Student: One arginine, in a cluster of them on the target, pairs with acidic binder residues from both a loop and a helix. The target is mini-ribonuclease 3 from Bacillota: MEQNQAPLCDRGQIQMLAYAYMGDALYDAFVRDRLIRRHPGETAHQLHLRAVRVVRCGAQAKTALGILDSLTPQERDIFRRGRNAKSPTVPKNADVGEYRLATGFEALLGYLHLHGNGERLQEILALCEAQGWEDE

The starting binder is: MAAELRRFIRELLGNPAVSPEFRRTLRVLMEFIDDDLSPAEAEIFYDFLREAYRRASRSRFSDRRRRRRRDFRRRRRRRRRRR

Folding the sequences together gives this model.
Amino acid sequence: MEQNQAPLCDRGQIQMLAYAYMGDALYDAFVRDRLIRRHPGETAHQLHLRAVRVVRCGAQAKTALGILDSLTPQERDIFRRGRNAKSPTVPKNADVGEYRLATGFEALLGYLHLHGNGERLQEILALCEAQGWEDE
Amino acid sequence: MAAELRRFIRELLGNPAVSPEFRRTLRVLMEFIDDDLSPAEAEIFYDFLREAYRRASRSRFSDRRRRRRRDFRRRRRRRRRRR
């Protein structure tokens, strides 16, 4: 399936939280891949500690804001809609504002992936890495 | 909270010394925030902008703002000389 610009309505209505569900996995996988390559001699525990600092809601929120001006208007709209999606629960240890921003960021990543925009997704992920991660 | 954040952004947009790249960021944020911004979200945006503002103006903007405020007060001509 090589459709890159299929309208959302042509594929049915996917909820913003479902996009965020996918984006969470995509970003986590991207971060793990990059950290392993950067630190090939580290143990899984050491890599886990680095990854947590990068994928936690606060870090994602800062990253998302740092790339906001590099997004298209449609991408910003997806991010905003994901941020505004009603979540049945927010983790007890999460700042609500950080959680909402992280959810919007993840919804954008999931949206790009599920709509066949893989090249754009990789561009955005590269911009996120270029912002600098607080893993050190 | 949204009103205060928009006001801060407008103040920055009114300064000709901020870079063109930072101006784009400011305009994007102005359109991105909405009136339903929670206090927690507003604080995150505000912290982000304060840090970006410091970086954009560290060597020049903050010194110019301080000088302009002093010059403005001194320009009042009714100023007592400090000596």

Tutor: That is the target's R83, paired with binder D34 and E41. Nearby, binder helices 2 and 3 lie against target L65, L68 and L101. None of these binders has been made or assayed, so structures and outcomes alike are predictions.

Student: Is the variant with R to E at binder position 73 predicted to bind worse?

Tutor: No, about equally. Neither side chain, out in helix 5, keeps hold of the target, so the starting binder remains the working design.

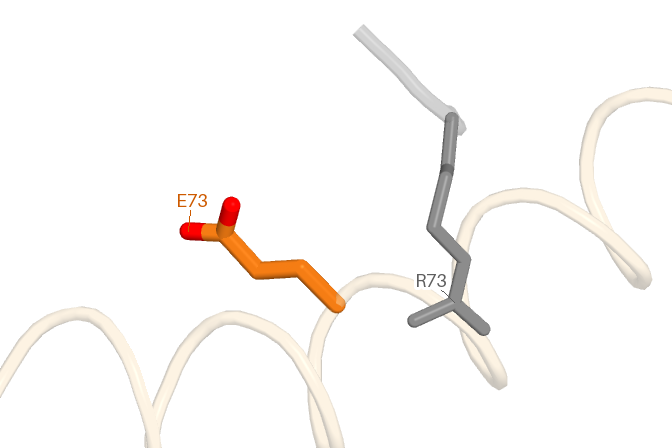
R to E at position 73, with no target residue near enough to draw; close-ups show old side chains in gray, new in orange and target residues in blue. Only one of the repeated predictions is pictured each time, with dashes for its possible hydrogen bonds; the discussion ignores those that don't recur across predictions.

Student: Might L to F at position 29 be expected to weaken binding?

Tutor: No; it should bind far better. In helix 2, leucine only grazes target L68, whereas phenylalanine rests against both L65 and L68, probably filling out a hydrophobic patch. Binder D34 also gains a salt bridge to target R80. This becomes the working design.

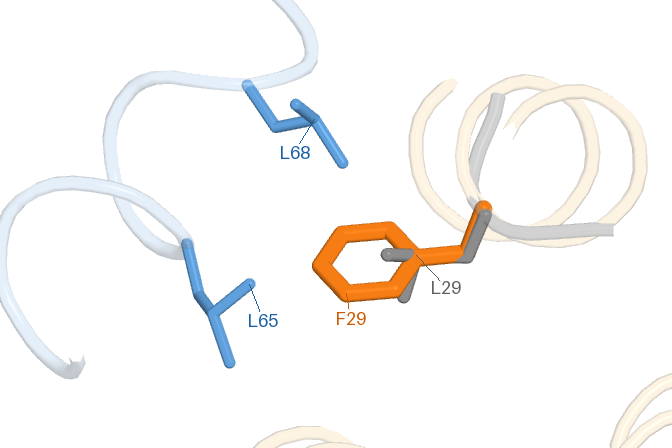
L to F at position 29, with target L65 and L68.

Student: Does R to K at binder position 80 improve predicted recognition?

Tutor: No; recognition is essentially unaffected. This loop position has no lasting target contact either way, and arginine stays.

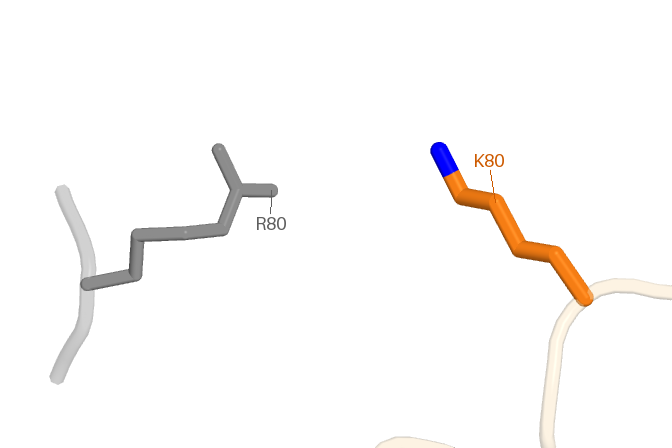
R to K at position 80, with no target residue near enough to draw.

Student: Is S to I at position 38 going to lower predicted affinity?

Tutor: No, it raises it. This loop serine hardly reaches target R100, while isoleucine lies against V96 and R100, plausibly covering the valine and the arginine's hydrocarbon stem. Binder D36 also gains a hydrogen bond to target N84. The substitution is kept.

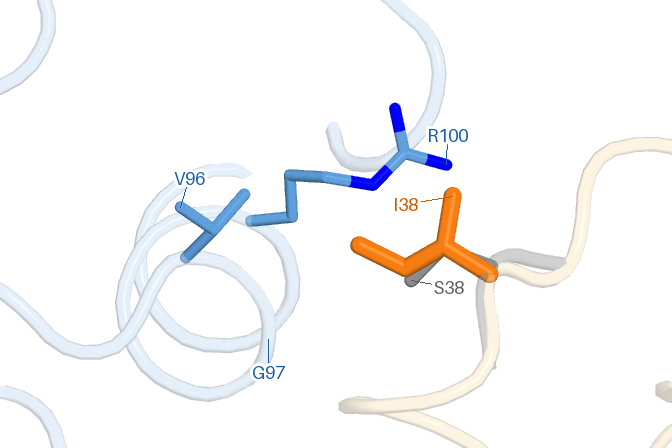
S to I at position 38, with target V96, G97 and R100.

Student: Might F to H at position 29, with F to Y at position 48, bind more poorly?

Tutor: Yes, far poorer binding is expected. The binder docks differently: residue 29 leaves target L65 and L68 for R83, G97 and L101, and residue 48, in helix 3, leaves L65 and G66 for A94 through G97. More polar rings may suit the leucine patch badly, but neither can be blamed alone. Both phenylalanines stay.

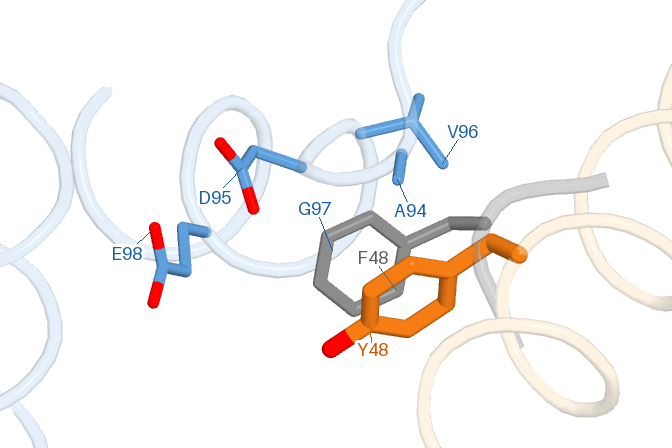
F to Y at position 48, with target A94 through E98.

Student: Does F to L at position 32, with I to V at position 44, improve predicted recognition?

Tutor: No, recognition worsens. Residue 32, in helix 2, keeps target L68 and R80 but loses R76 and F79. Residue 44, in helix 3, keeps L101 but loses G97 and E98. Smaller side chains cover less surface, though their effects can't be separated here. Neither is kept.

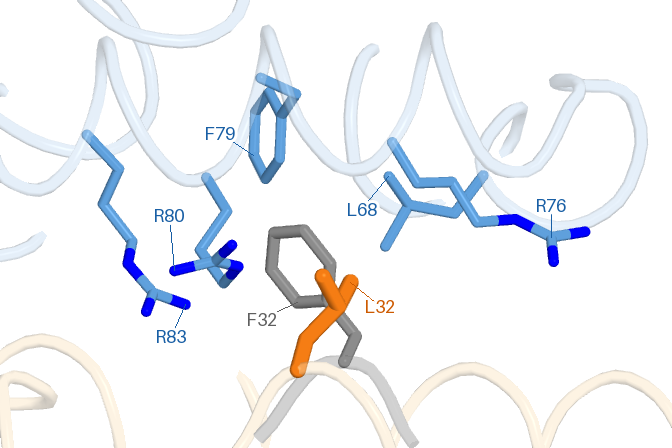
F to L at position 32, with target L68, R76, F79, R80 and R83.

Student: Is I to Y at position 38 predicted to bind worse?

Tutor: Yes, worse. Tyrosine still meets target V96 and R100, but binder D36 loses its hydrogen bond to N84. Perhaps the bulky ring disturbs the loop, so isoleucine stays.

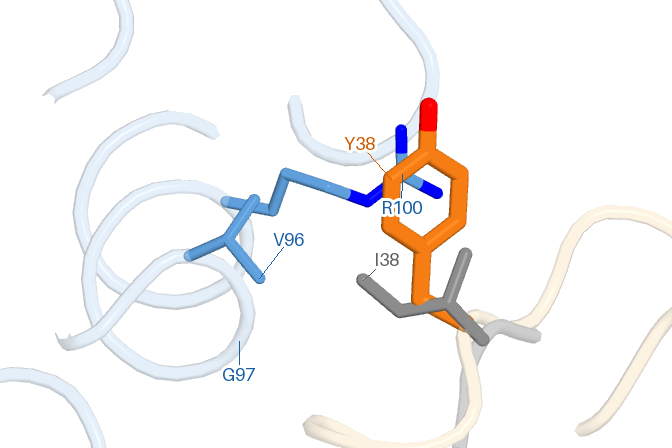
I to Y at position 38, with target V96, G97 and R100.

Student: Might D to Y at position 34 bind more poorly?

Tutor: Yes, poorer binding is expected. The loop aspartate forms salt bridges with target R80 and R83; uncharged tyrosine finds no stable partner. Binder D36 picks up R80, apparently without compensating, so D34 stays.

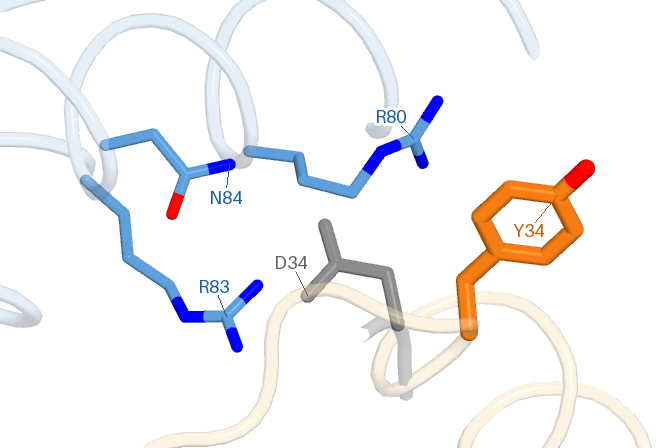
D to Y at position 34, with target R80, R83 and N84.

Student: Does T to V at position 25, with Y to L at position 46, improve predicted recognition?

Tutor: Yes, recognition improves. In helix 2, residue 25 trades a hydrogen bond to target D69 for packing against it. Residue 46, in helix 3, has no regular target contact before or after. The contacts don't explain the gain or assign the credit. Both join the working design.

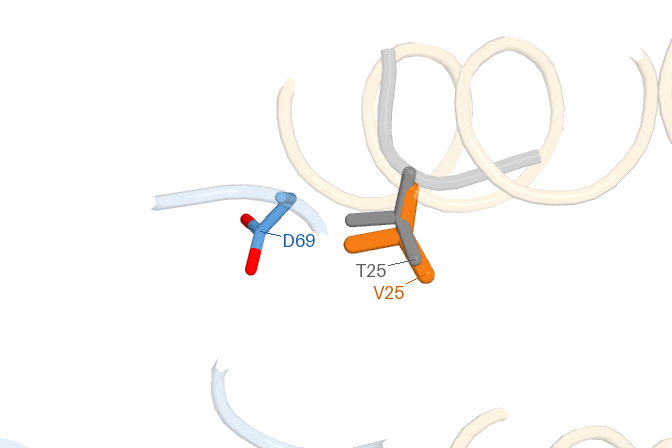
T to V at position 25, with target D69.

Student: Is E to R at position 43 going to reduce predicted affinity?

Tutor: No, it is about equal. Arginine reaches from helix 3 to pair with target D95, where glutamate had no steady partner. Water may compete with that salt bridge, leaving little gain. Glutamate stays.

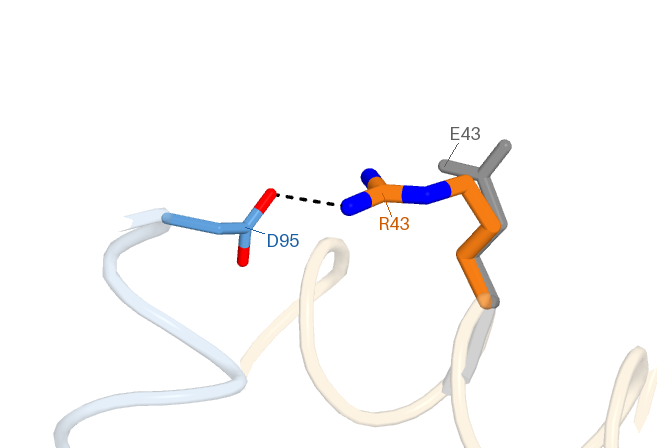
E to R at position 43, with target D95.

Student: Might R to G at position 24 be expected to bind more poorly?

Tutor: No; binding should be similar. This helix 2 arginine hydrogen-bonds to the backbone of target D69 but sits near the like-charged R76. Glycine removes both interactions, which may cancel. Arginine is retained.

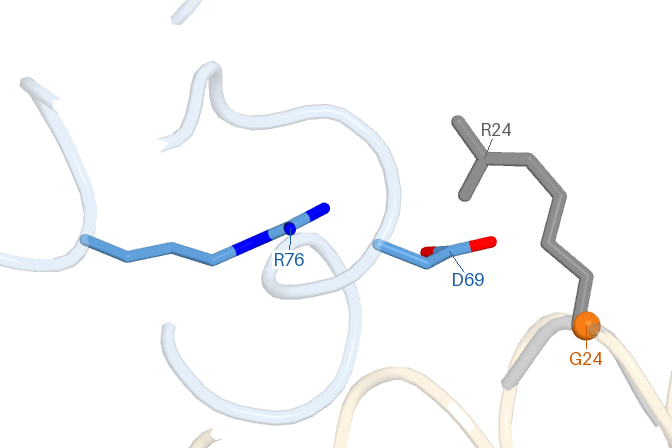
R to G at position 24, with target D69 and R76.

Student: Does F to L at position 48, with R to K at binder position 79, improve predicted recognition?

Tutor: No, recognition worsens greatly. Leucine keeps target L65 but loses G66. Loop residue 79 has no sustained target contact either way, so position 48 is the likelier cause, though it isn't isolated. Both are dropped.

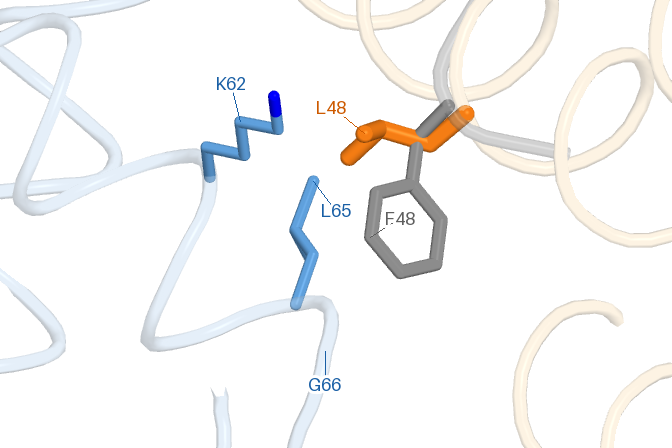
F to L at position 48, with target K62, L65 and G66.

Student: Is D to P at position 36, with A to S at position 40, predicted to bind worse?

Tutor: Yes, worse. Proline gives up the loop's hydrogen bonds to target N84 and R100, while serine, in helix 3, bonds to the backbone of G97. The binder shifts and D34 loses both salt bridges. Proline's rigidity may distort the loop; neither substitution is kept.

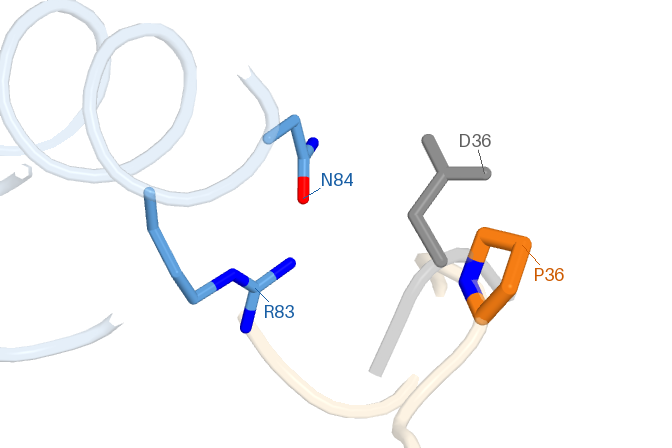
D to P at position 36, with target R83 and N84.

Student: Might F to L at position 32, with R to D at position 70, bind more poorly?

Tutor: No; predicted binding is similar. Leucine now keeps target F79 as well as L68 and R80, and in a shifted pose binder E31 pairs with R76. Residue 70, in helix 5, holds no target contact. Leucine thus seems tolerable, casting suspicion on the earlier valine at 44, although the backgrounds differ. The working design stands.

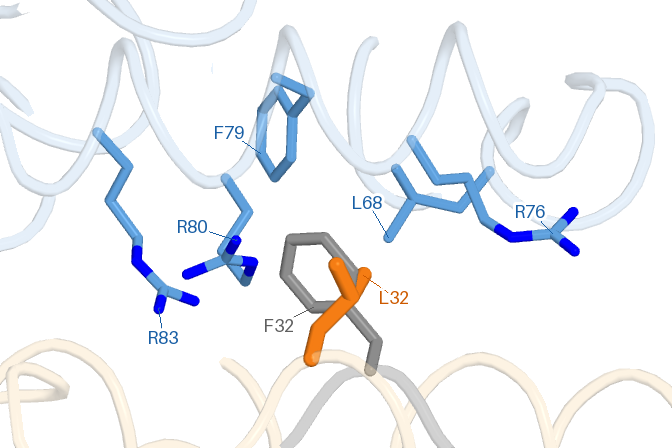
F to L at position 32, with target L68, R76, F79, R80 and R83.

Student: Does F to I at position 48 improve predicted recognition?

Tutor: No, it worsens sharply. Isoleucine touches target K62 and L65 but, like leucine, misses G66. Glycine has no side chain, so a flat ring can probably settle against the helix there as branched groups cannot. Phenylalanine stays.

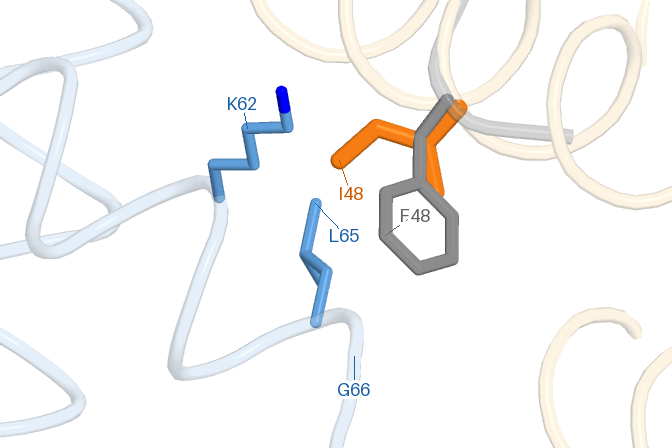
F to I at position 48, with target K62, L65 and G66.

Student: Is R to K at position 24 predicted to bind worse?

Tutor: No, about equally. Lysine loses the backbone hydrogen bond and just brushes target D69. As with glycine, little seems to depend on this side chain, and arginine remains.

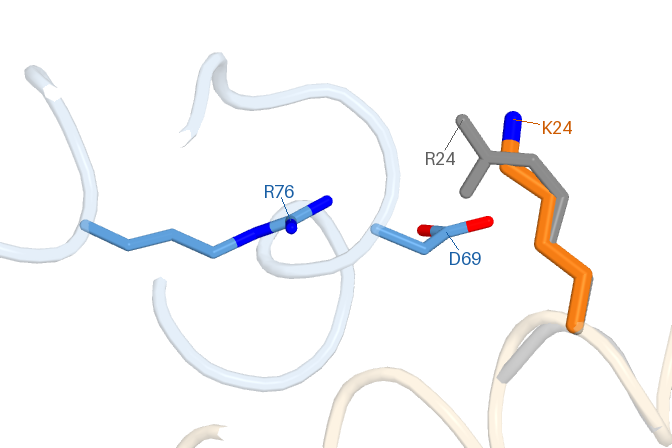
R to K at position 24, with target D69 and R76.

Student: Might A to S at position 40, alone, be expected to bind more poorly?

Tutor: No; binding should be similar. Alanine skims target D95 and G97, and serine's hydrogen bond to the G97 backbone brings no clear benefit. That points to proline as the problem in the earlier pair. Alanine stays.

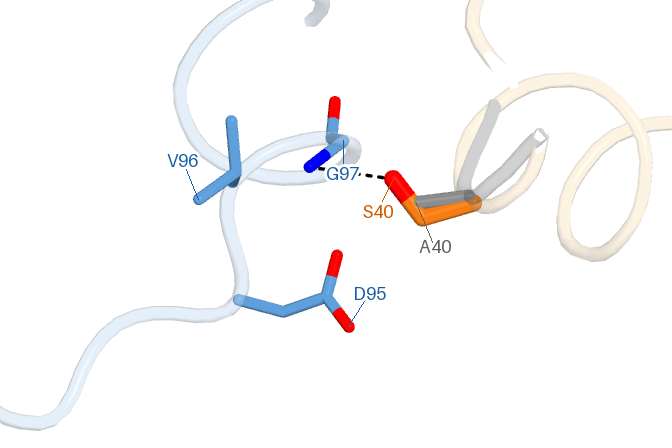
A to S at position 40, with target D95, V96 and G97.

Student: Which design comes out best?

Tutor: The one carrying V25, F29, I38 and L46, predicted to bind far better than the start, with a confidently modelled interface: MAAELRRFIRELLGNPAVSPEFRRVLRVFMEFIDDDLIPAEAEIFLDFLREAYRRASRSRFSDRRRRRRRDFRRRRRRRRRRR

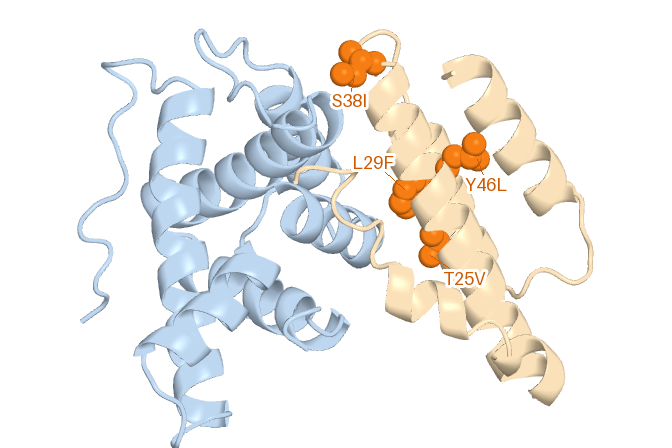
The final complex, with the target pale blue, the binder pale orange and side chains that differ from the start as orange spheres.

Student: What does this target want from a binder?

Tutor: The predictions favor phenylalanine at 29 against target L65 and L68, and at 48 over L65 and G66. Binder V28, F32, I44 and F45 extend that nonpolar face, with some latitude at 32, and V25 and L46 are favored as a pair. Target R80, R83 and R100 suit the acidic D34 and E41, while binder D36 bonds to target N84 and I38 covers target V96. The predictions argue against branched side chains at 48, tyrosine at 34 or 38, and probably proline at 36, polar rings on the leucine patch and a smaller residue at 44. Extra polar contacts from 40 or 43 are expected to add little.